Mutating a nanobody at its interface with HypA

The target is the hydrogenase maturation nickel metallochaperone HypA from an Anaerolineae bacterium, possibly a single domain of it: MSISKSNARRLAKTGLEFGARVLRGVLIEGPDGLEIDKKNVAEWLAQHTDSELILIAAPIDRGNFDGHVRSCYTCGRDFKGDECPYCAEVRGRLRQ

The starting binder, a nanobody (VHH), is the first template: QVQLVESGGGLVQAGGSLRLSCAASGFTYEVASMWWYRQAPGKEREWVAAIFSGDNRTWYADSVKGRFTISRDNAKNTVYLQMNSLKPEDTAVYYCNVIALSDDFWVYDVWGQGTQVTVSA

Folding the sequences together gives this model.
């Protein structure tokens, strides 16, 4: 079950309004554990060691909202067009 | 490119005051939460204070309430931490963190490089 991008955005905005930290991106297995947006999730949470937390994990629907904006399958960033420009740079395109 | 630059750290005697600044550049946002963290030698990084860009509501760790004040200057895109009644226990590297939500649902989570605060007895 996934939530829409619109609802995910509303959840993120509400979290910030109440003083929560928010992390968005594709969850991947990295060399030192799970990562989102190049950040180690365990290290990210450890900023609040010994605090009582509410942890919300909401899988996001990766389809288009309005037919023009797409979400990158790899990094989760929104973009227009056929290919994520951010991941294309990482995949080693030569820039001149 | 998104950048945060802290300044204002230094050496101060116990009971003294310092004001830290965190200048943000390279991004726009709908809303952001802006944090100060600190890390003392041999300890985990801990949050100190936070401010929400929408209405400037603030939060403080119990250890600093009444002594520290977080504030922001929207025109300069800068966050401040006024630290009063400083104690040796406040000695740490202080880090600025911004979590920002952009128009297109991009979430930035950006850290500065830190500024050293040393409080001598």
């Amino acid at each position: 079950m996934s939530i829409s991008k619109s609802n995910a955005r509303r959840l993120a905005k509400t979290g910030l309004e109440f003083g929560a930290r928010v992390l968005r991106g594709v969850l991947i297995e990295g060399p030192d554990g799970l990562e989102i947006d190049k950040k180690n999730v365990a290290e990210w949470l450890a900023q609040h060691t010994d605090s009582e937390l509410i942890l919300i994990a909401a899988p996001i629907d990766r389809g288009n909202f309005d037919g023009h904006v797409r979400s990158c399958y790899t990094c989760g960033r929104d973009f227009k067009g056929d290919e994520c420009p951010y991941c294309a740079e990482v995949r080693g395109r030569l820039r001149q | 490119q998104v950048q945060l630059v802290e300044s204002g750290g230094g050496l101060v005697q116990a009971g003294g005051s310092l004001r830290l600044s965190c200048a943000a550049s390279g991004f726009t946002y709908e809303v952001a939460s802006m944090w100060w963290y600190r890390q003392a030698p041999g300890k985990e990084r801990e949050w100190v204070a936070a401010i929400f860009s929408g209405d400037n509501r603030t939060w403080y760790a119990d250890s600093v309430k009444g002594r520290f004040t977080i504030s922001r200057d929207n025109a300069k895109n800068t966050v401040y931490l006024q630290m009063n009644s400083l104690k040796p226990e406040d000695t740490a590297v202080y880090y600025c963190n911004v979590i920002a939500l952009s128009d297109d649902f991009w979430v930035y989570d950006v850290w500065g490089q830190g500024t050293q605060v040393t409080v001598s007895a």

The site combines helical target residues, including Arg9, Lys13, Leu16, Trp44 and His48, with loop residues such as Arg21, Val22, Arg24 and Lys39. Both chains are numbered sequentially, without an antibody numbering scheme. All structures and binding effects described here are computed, not measured. Each design is made from and compared with the template, the best design so far.

1. Leu101Thr/Phe105Gly, in CDR3, is expected to be a much weaker binder. In the template, Leu101 lies against the target's Arg9 and Lys13, while Phe105 contacts its Ala8, Arg9, Arg24 and Ile60. Arginine and lysine have hydrocarbon stems that nonpolar groups can cover, and the smaller replacements probably sacrifice that packing. No reliable pose emerges, and the template is kept.

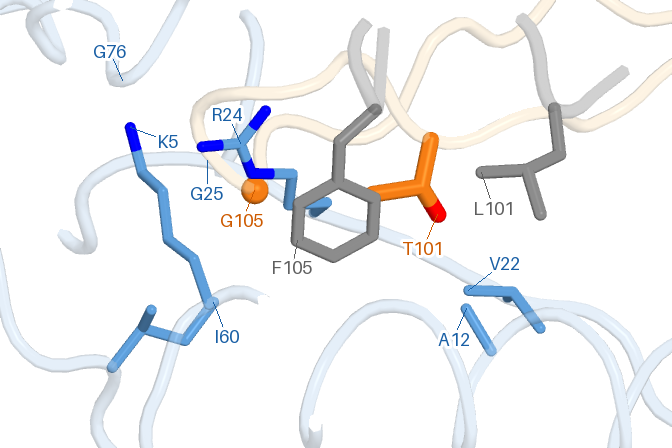
Leu101Thr/Phe105Gly near target Ala12, Arg24 and Ile60, with old side chains in gray, new ones in orange and target residues in blue. Here and below, any dashes link polar atoms that lie close in one sampled model; the discussion ignores those that don't recur across predictions.

2. The CDR3 pair Trp106Gly/Asp109Asn is also expected to bind much more weakly. Trp106 rests on the target's Arg77. Asp109 forms a salt bridge with target Arg21, hydrogen-bonds to Trp44 and contacts Lys39. Asparagine keeps the size of aspartate but loses its charge, while glycine removes the ring and loosens the loop. Either could explain why the complex cannot be modelled with confidence.

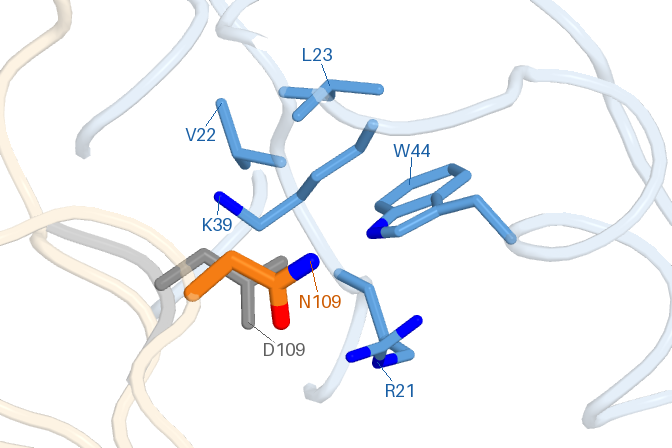
Asp109Asn beside target Arg21, Lys39 and Trp44.

3. Combining Ala32Val in CDR1 with Ile99Pro/Asp109Glu in CDR3 gives a much weaker predicted binder. Ala32 has no consistent contact, but Ile99 sits against the target's Leu16 and Arg21. Proline may distort the loop there, and glutamate may carry its charge too far to pair well with Arg21. Without a dependable pose, these remain conjectures.

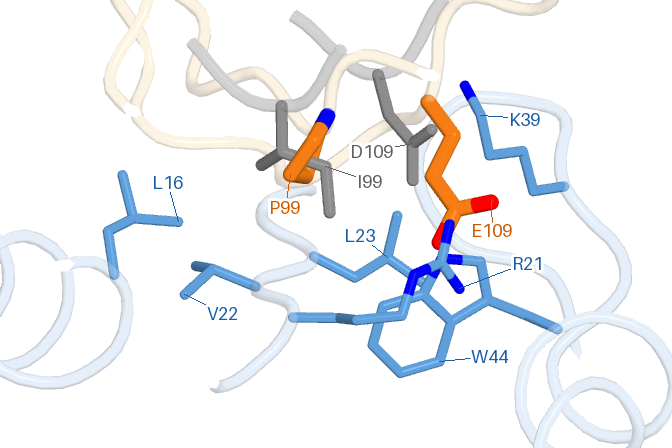
Ile99Pro/Asp109Glu with target Leu16, Arg21 and Trp44.

4. Val31Trp/Asp104Asn, spanning CDR1 and CDR3, is expected to be a far weaker binder. Val31 packs against the target's Lys13, whereas Asp104 only grazes its Arg9 and Asp78. A bulky indole crowding the target helix is a plausible cause, although no convincing pose is available to show it.

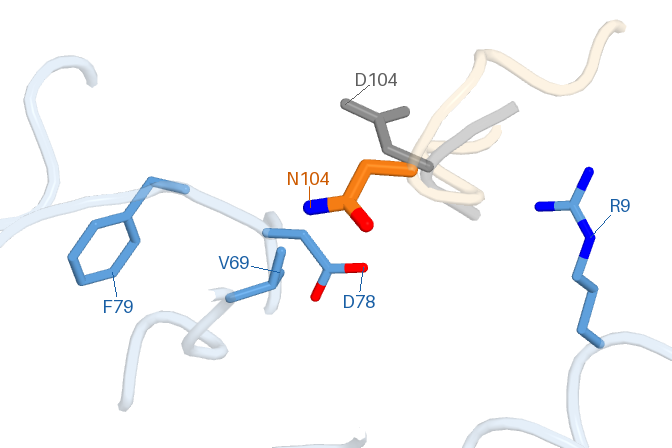
Asp104Asn near target Arg9 and Asp78.

5. With Ser102Asp/Asp109Glu in CDR3, much weaker binding is expected. Ser102 hydrogen-bonds through its backbone to the target's Arg9, so a new side chain could disturb that bond by reshaping the loop. Glu109 again lengthens the partner of target Arg21. The binder finds no clear placement, suggesting that offering acidic groups to a basic surface is insufficient in itself.

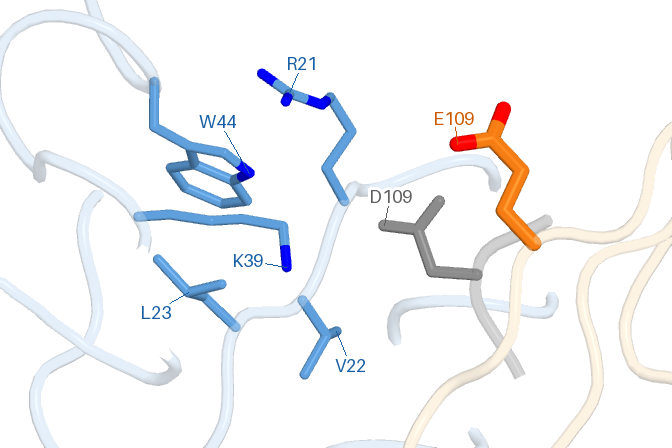
Asp109Glu beside target Arg21, Lys39 and Trp44.

6. Glu30Trp in CDR1, together with Asn97Asp/Ile99Tyr in CDR3, is expected to yield a much weaker binder. In the template, Glu30 forms salt bridges with the target's Arg9 and Lys13, and Asn97 hydrogen-bonds to its Arg21. Tyrosine may be too large for the space Ile99 occupies beside target Leu16, but the pose is unresolved and no single mutation can be blamed.

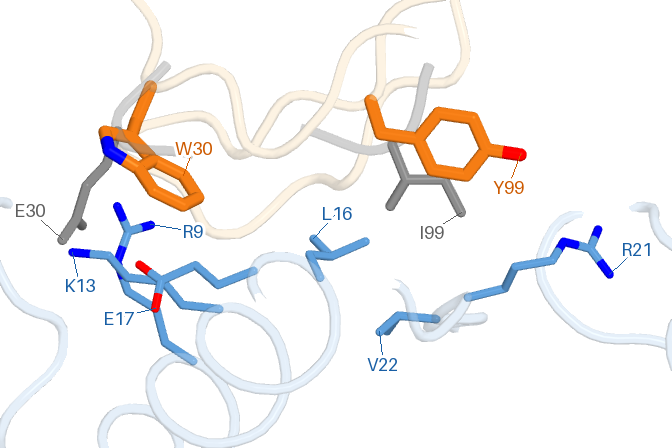
Glu30Trp/Ile99Tyr among target Arg9, Lys13, Leu16 and Arg21.

7. Ser33Ile/Asp104Asn, in CDR1 and CDR3, is expected to be a stronger binder. Ser33 only brushes the target's Leu16 and Ala20, whereas Ile33 packs against Leu16 and Gly19, plausibly filling a nonpolar gap. Asn104 settles against target Thr74, while the binder's Trp106 loses its contact with target Arg77. Either mutation may contribute, and the tolerance of Asn104 here points toward Val31Trp as the difficulty in design 4. This design becomes the template.

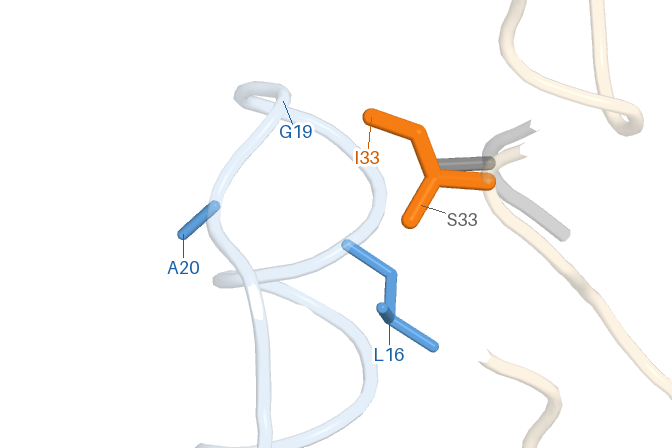
Ser33Ile next to target Leu16, Gly19 and Ala20.

8. The CDR3 mutations Leu101Trp/Ser102Asp are expected to make a far weaker binder. Leu101 covers the stems of the target's Arg9 and Lys13, and Ser102 supplies the adjacent backbone bond to Arg9. Tryptophan may not fit against the helix, though Ser102Asp, shared with design 5, is also suspect. No trustworthy pose results.

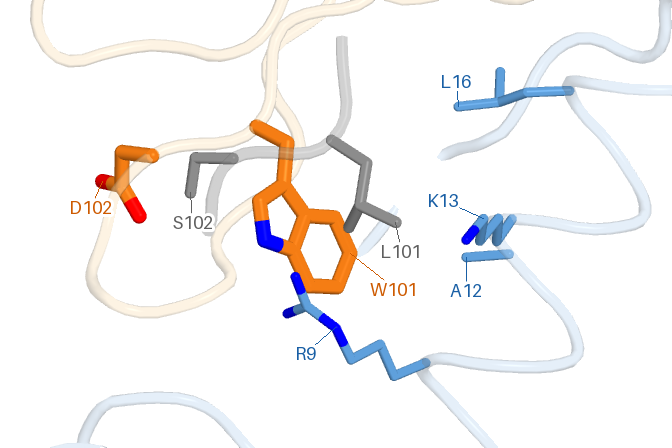
Leu101Trp/Ser102Asp facing target Arg9, Ala12 and Lys13.

9. Ile99Leu/Leu101Phe, also in CDR3, is expected to be a much weaker binder. In the current template, Ile99 contacts the target's Leu16, Arg21 and Val22, with Leu101 alongside on Arg9 and Lys13. Both replacements remain hydrophobic, yet the binder can no longer be placed reliably. Shape therefore seems to matter at one or both positions.

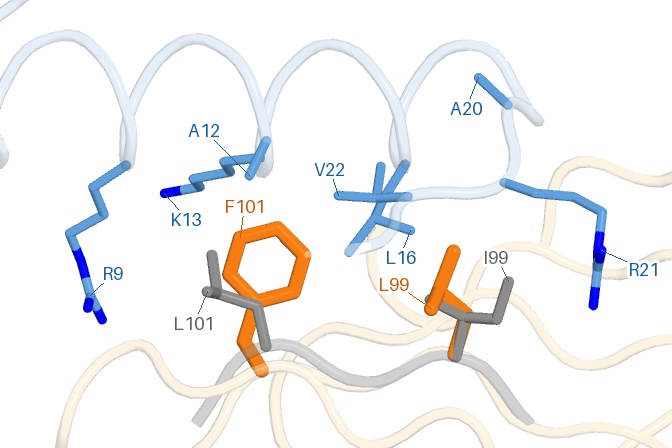
Ile99Leu/Leu101Phe with target Lys13, Leu16 and Arg21.

10. For Asp103Ser/Phe105Tyr in CDR3, the expectation is a weaker binder. Asp103 makes a backbone hydrogen bond to the target's Arg9, which Ser103 merely skims. Phe105 packs against target Lys5, Ala8, Arg9, Arg24 and Ile60 and bonds to Arg24 through its backbone, but Tyr105 keeps only glancing contact with the arginines. The added hydroxyl or the lost charge may displace the loop tip. A regained backbone bond from binder Asp109 to target Lys39 apparently does not compensate.

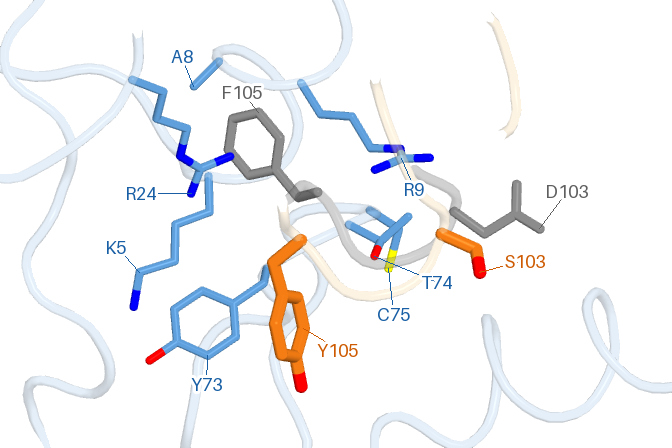
Asp103Ser/Phe105Tyr near target Lys5, Ala8, Arg9 and Arg24.

11. Leu101Phe/Ser102Pro, in CDR3, is expected to bind far more weakly. Phenylalanine again enlarges the side chain facing the target's Arg9 and Lys13. Proline restricts the backbone where Ser102 bonds to Arg9. Either could unseat the loop, and the model offers no firm pose to distinguish them.

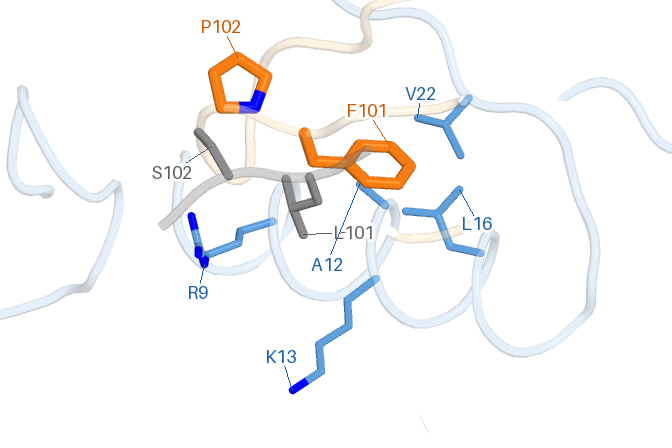
Leu101Phe/Ser102Pro beside target Arg9, Lys13 and Leu16.

12. Trp35His in CDR1 with Phe105Trp in CDR3 gives what is expected to be a much weaker binder. Trp35 lies against the target's Arg21 and His48, and histidine offers them less surface. Conversely, tryptophan may overfill the space Phe105 occupies between target Ala8 and Arg24. The binding mode becomes uncertain, so neither explanation can be checked.

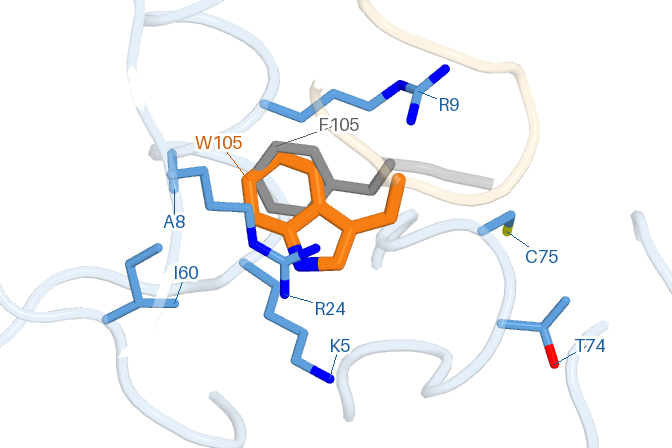
Phe105Trp among target Ala8, Arg9, Arg24 and Ile60.

13. Leu101Asn/Phe105His/Asp109Ser, all in CDR3, is expected to be a far weaker binder. Polar groups replace the leucine and phenylalanine that pack around the target's Arg9, and serine cannot reproduce the salt bridge to its Arg21. Weakening separate anchors at once probably explains the absence of a credible pose.

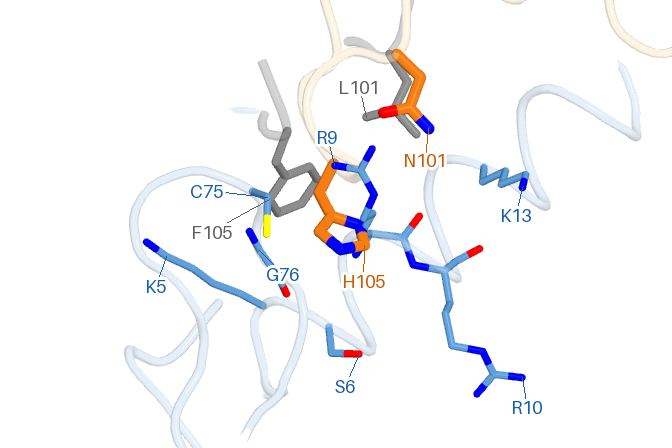
Leu101Asn/Phe105His near target Lys5, Arg9 and Lys13.

14. The CDR3 pair Ile99Val/Asp109Glu is expected to be a much weaker binder. Valine trims a carbon from the side chain against the target's Leu16, Arg21 and Val22, while glutamate adds one to the acid facing Arg21 and Trp44. Again no reliable pose forms. Every design carrying Glu109 fares this way, suggesting that reach matters as well as charge, although the mutation is never tested alone.

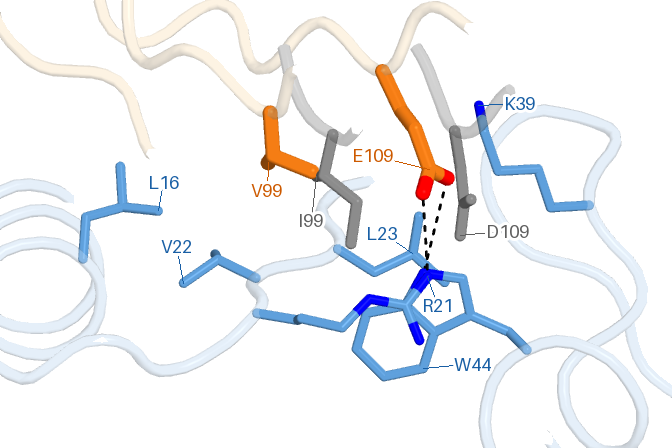
Ile99Val/Asp109Glu with target Leu16, Arg21, Val22 and Trp44.

15. Asp103Glu/Trp106Leu, in CDR3, is expected to be a stronger binder. Glu103 retains both the negative charge and the backbone bond to the target's Arg9. Trp106 only grazes target Arg24, and Leu106 is similarly marginal near target Asp78. The binder's Val107 loses its packing against target Val22. These contacts do not explain the gain. Both mutations pass into the new template.

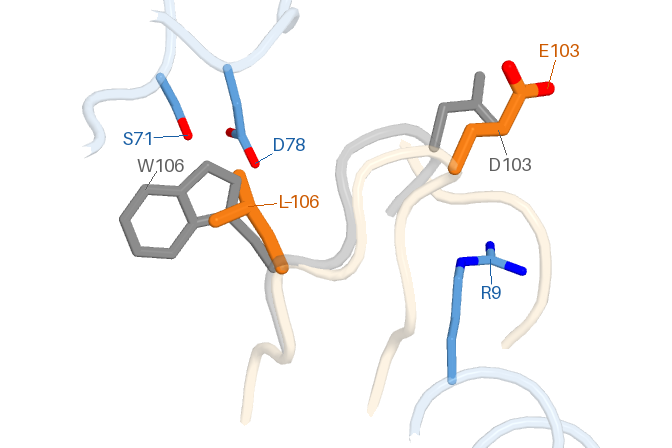
Asp103Glu/Trp106Leu near target Arg9, Ser71 and Asp78.

16. Glu30Leu/Phe52Lys/Ile99Asn, in CDR1, CDR2 and CDR3 respectively, is expected to be a stronger binder. Leu30 gives up the salt bridges but still packs against the target's Lys13. Lys52 leaves target Leu16 and stays against Glu17, whose charge it complements, though no salt bridge appears. Asn99 keeps contact with target Leu16 and Arg21 and adds a hydrogen bond to the Val22 backbone, which isoleucine's side chain cannot make. Elsewhere, binder Val31 gains packing on target Leu16, and binder Val107 on target Val22. Binder Arg57 loses its bond to the target's Glu17 backbone, and binder Leu101 and Ser102 release target Arg9. The gain cannot be assigned to one mutation, and all are kept.

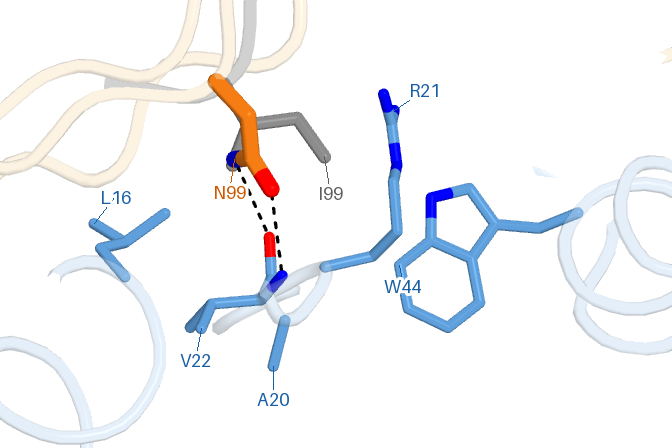
Ile99Asn beside target Leu16, Arg21 and Val22.

Design 16 is the best overall, carrying Glu30Leu/Ser33Ile/Phe52Lys/Ile99Asn/Asp103Glu/Asp104Asn/Trp106Leu. It is expected to be a much stronger binder than the start, with moderate confidence in the modelled interface.

Its sequence is: QVQLVESGGGLVQAGGSLRLSCAASGFTYLVAIMWWYRQAPGKEREWVAAIKSGDNRTWYADSVKGRFTISRDNAKNTVYLQMNSLKPEDTAVYYCNVNALSENFLVYDVWGQGTQVTVSA

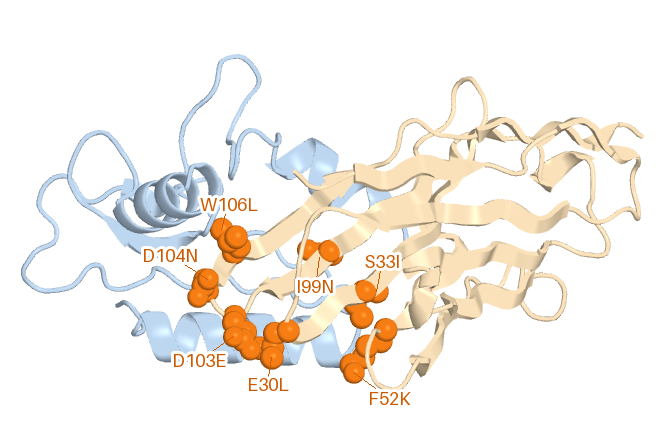
The final complex, with the target in pale blue, the binder in pale orange and side chains differing from the start as orange spheres.

The predictions favor a binder that surrounds the target's Arg21 with a short acid at position 109, amides at 97 and 99, and the aromatic Trp35 and Tyr37. Framework residues Tyr37, Arg45, Trp47 and Trp111 cover the target's Gln47 and His48, while the binder's Trp59 covers target Phe18 and Gly19. Along the helix bearing target Lys13 and Leu16, modest aliphatic side chains are favored at binder positions 30, 31, 33 and 101. Near target Arg9 and Arg24, the preferred designs keep phenylalanine at 105 and an acidic residue at 103. Binder positions 52, 104 and 106 accept change.

The same predictions argue against aromatic bulk at 31 or 101, proline at 99 or 102, aspartate at 102, and replacing Phe105 or Asp109, even with close relatives. Because mutations are always tested in combination, these are tendencies rather than rules for individual residues.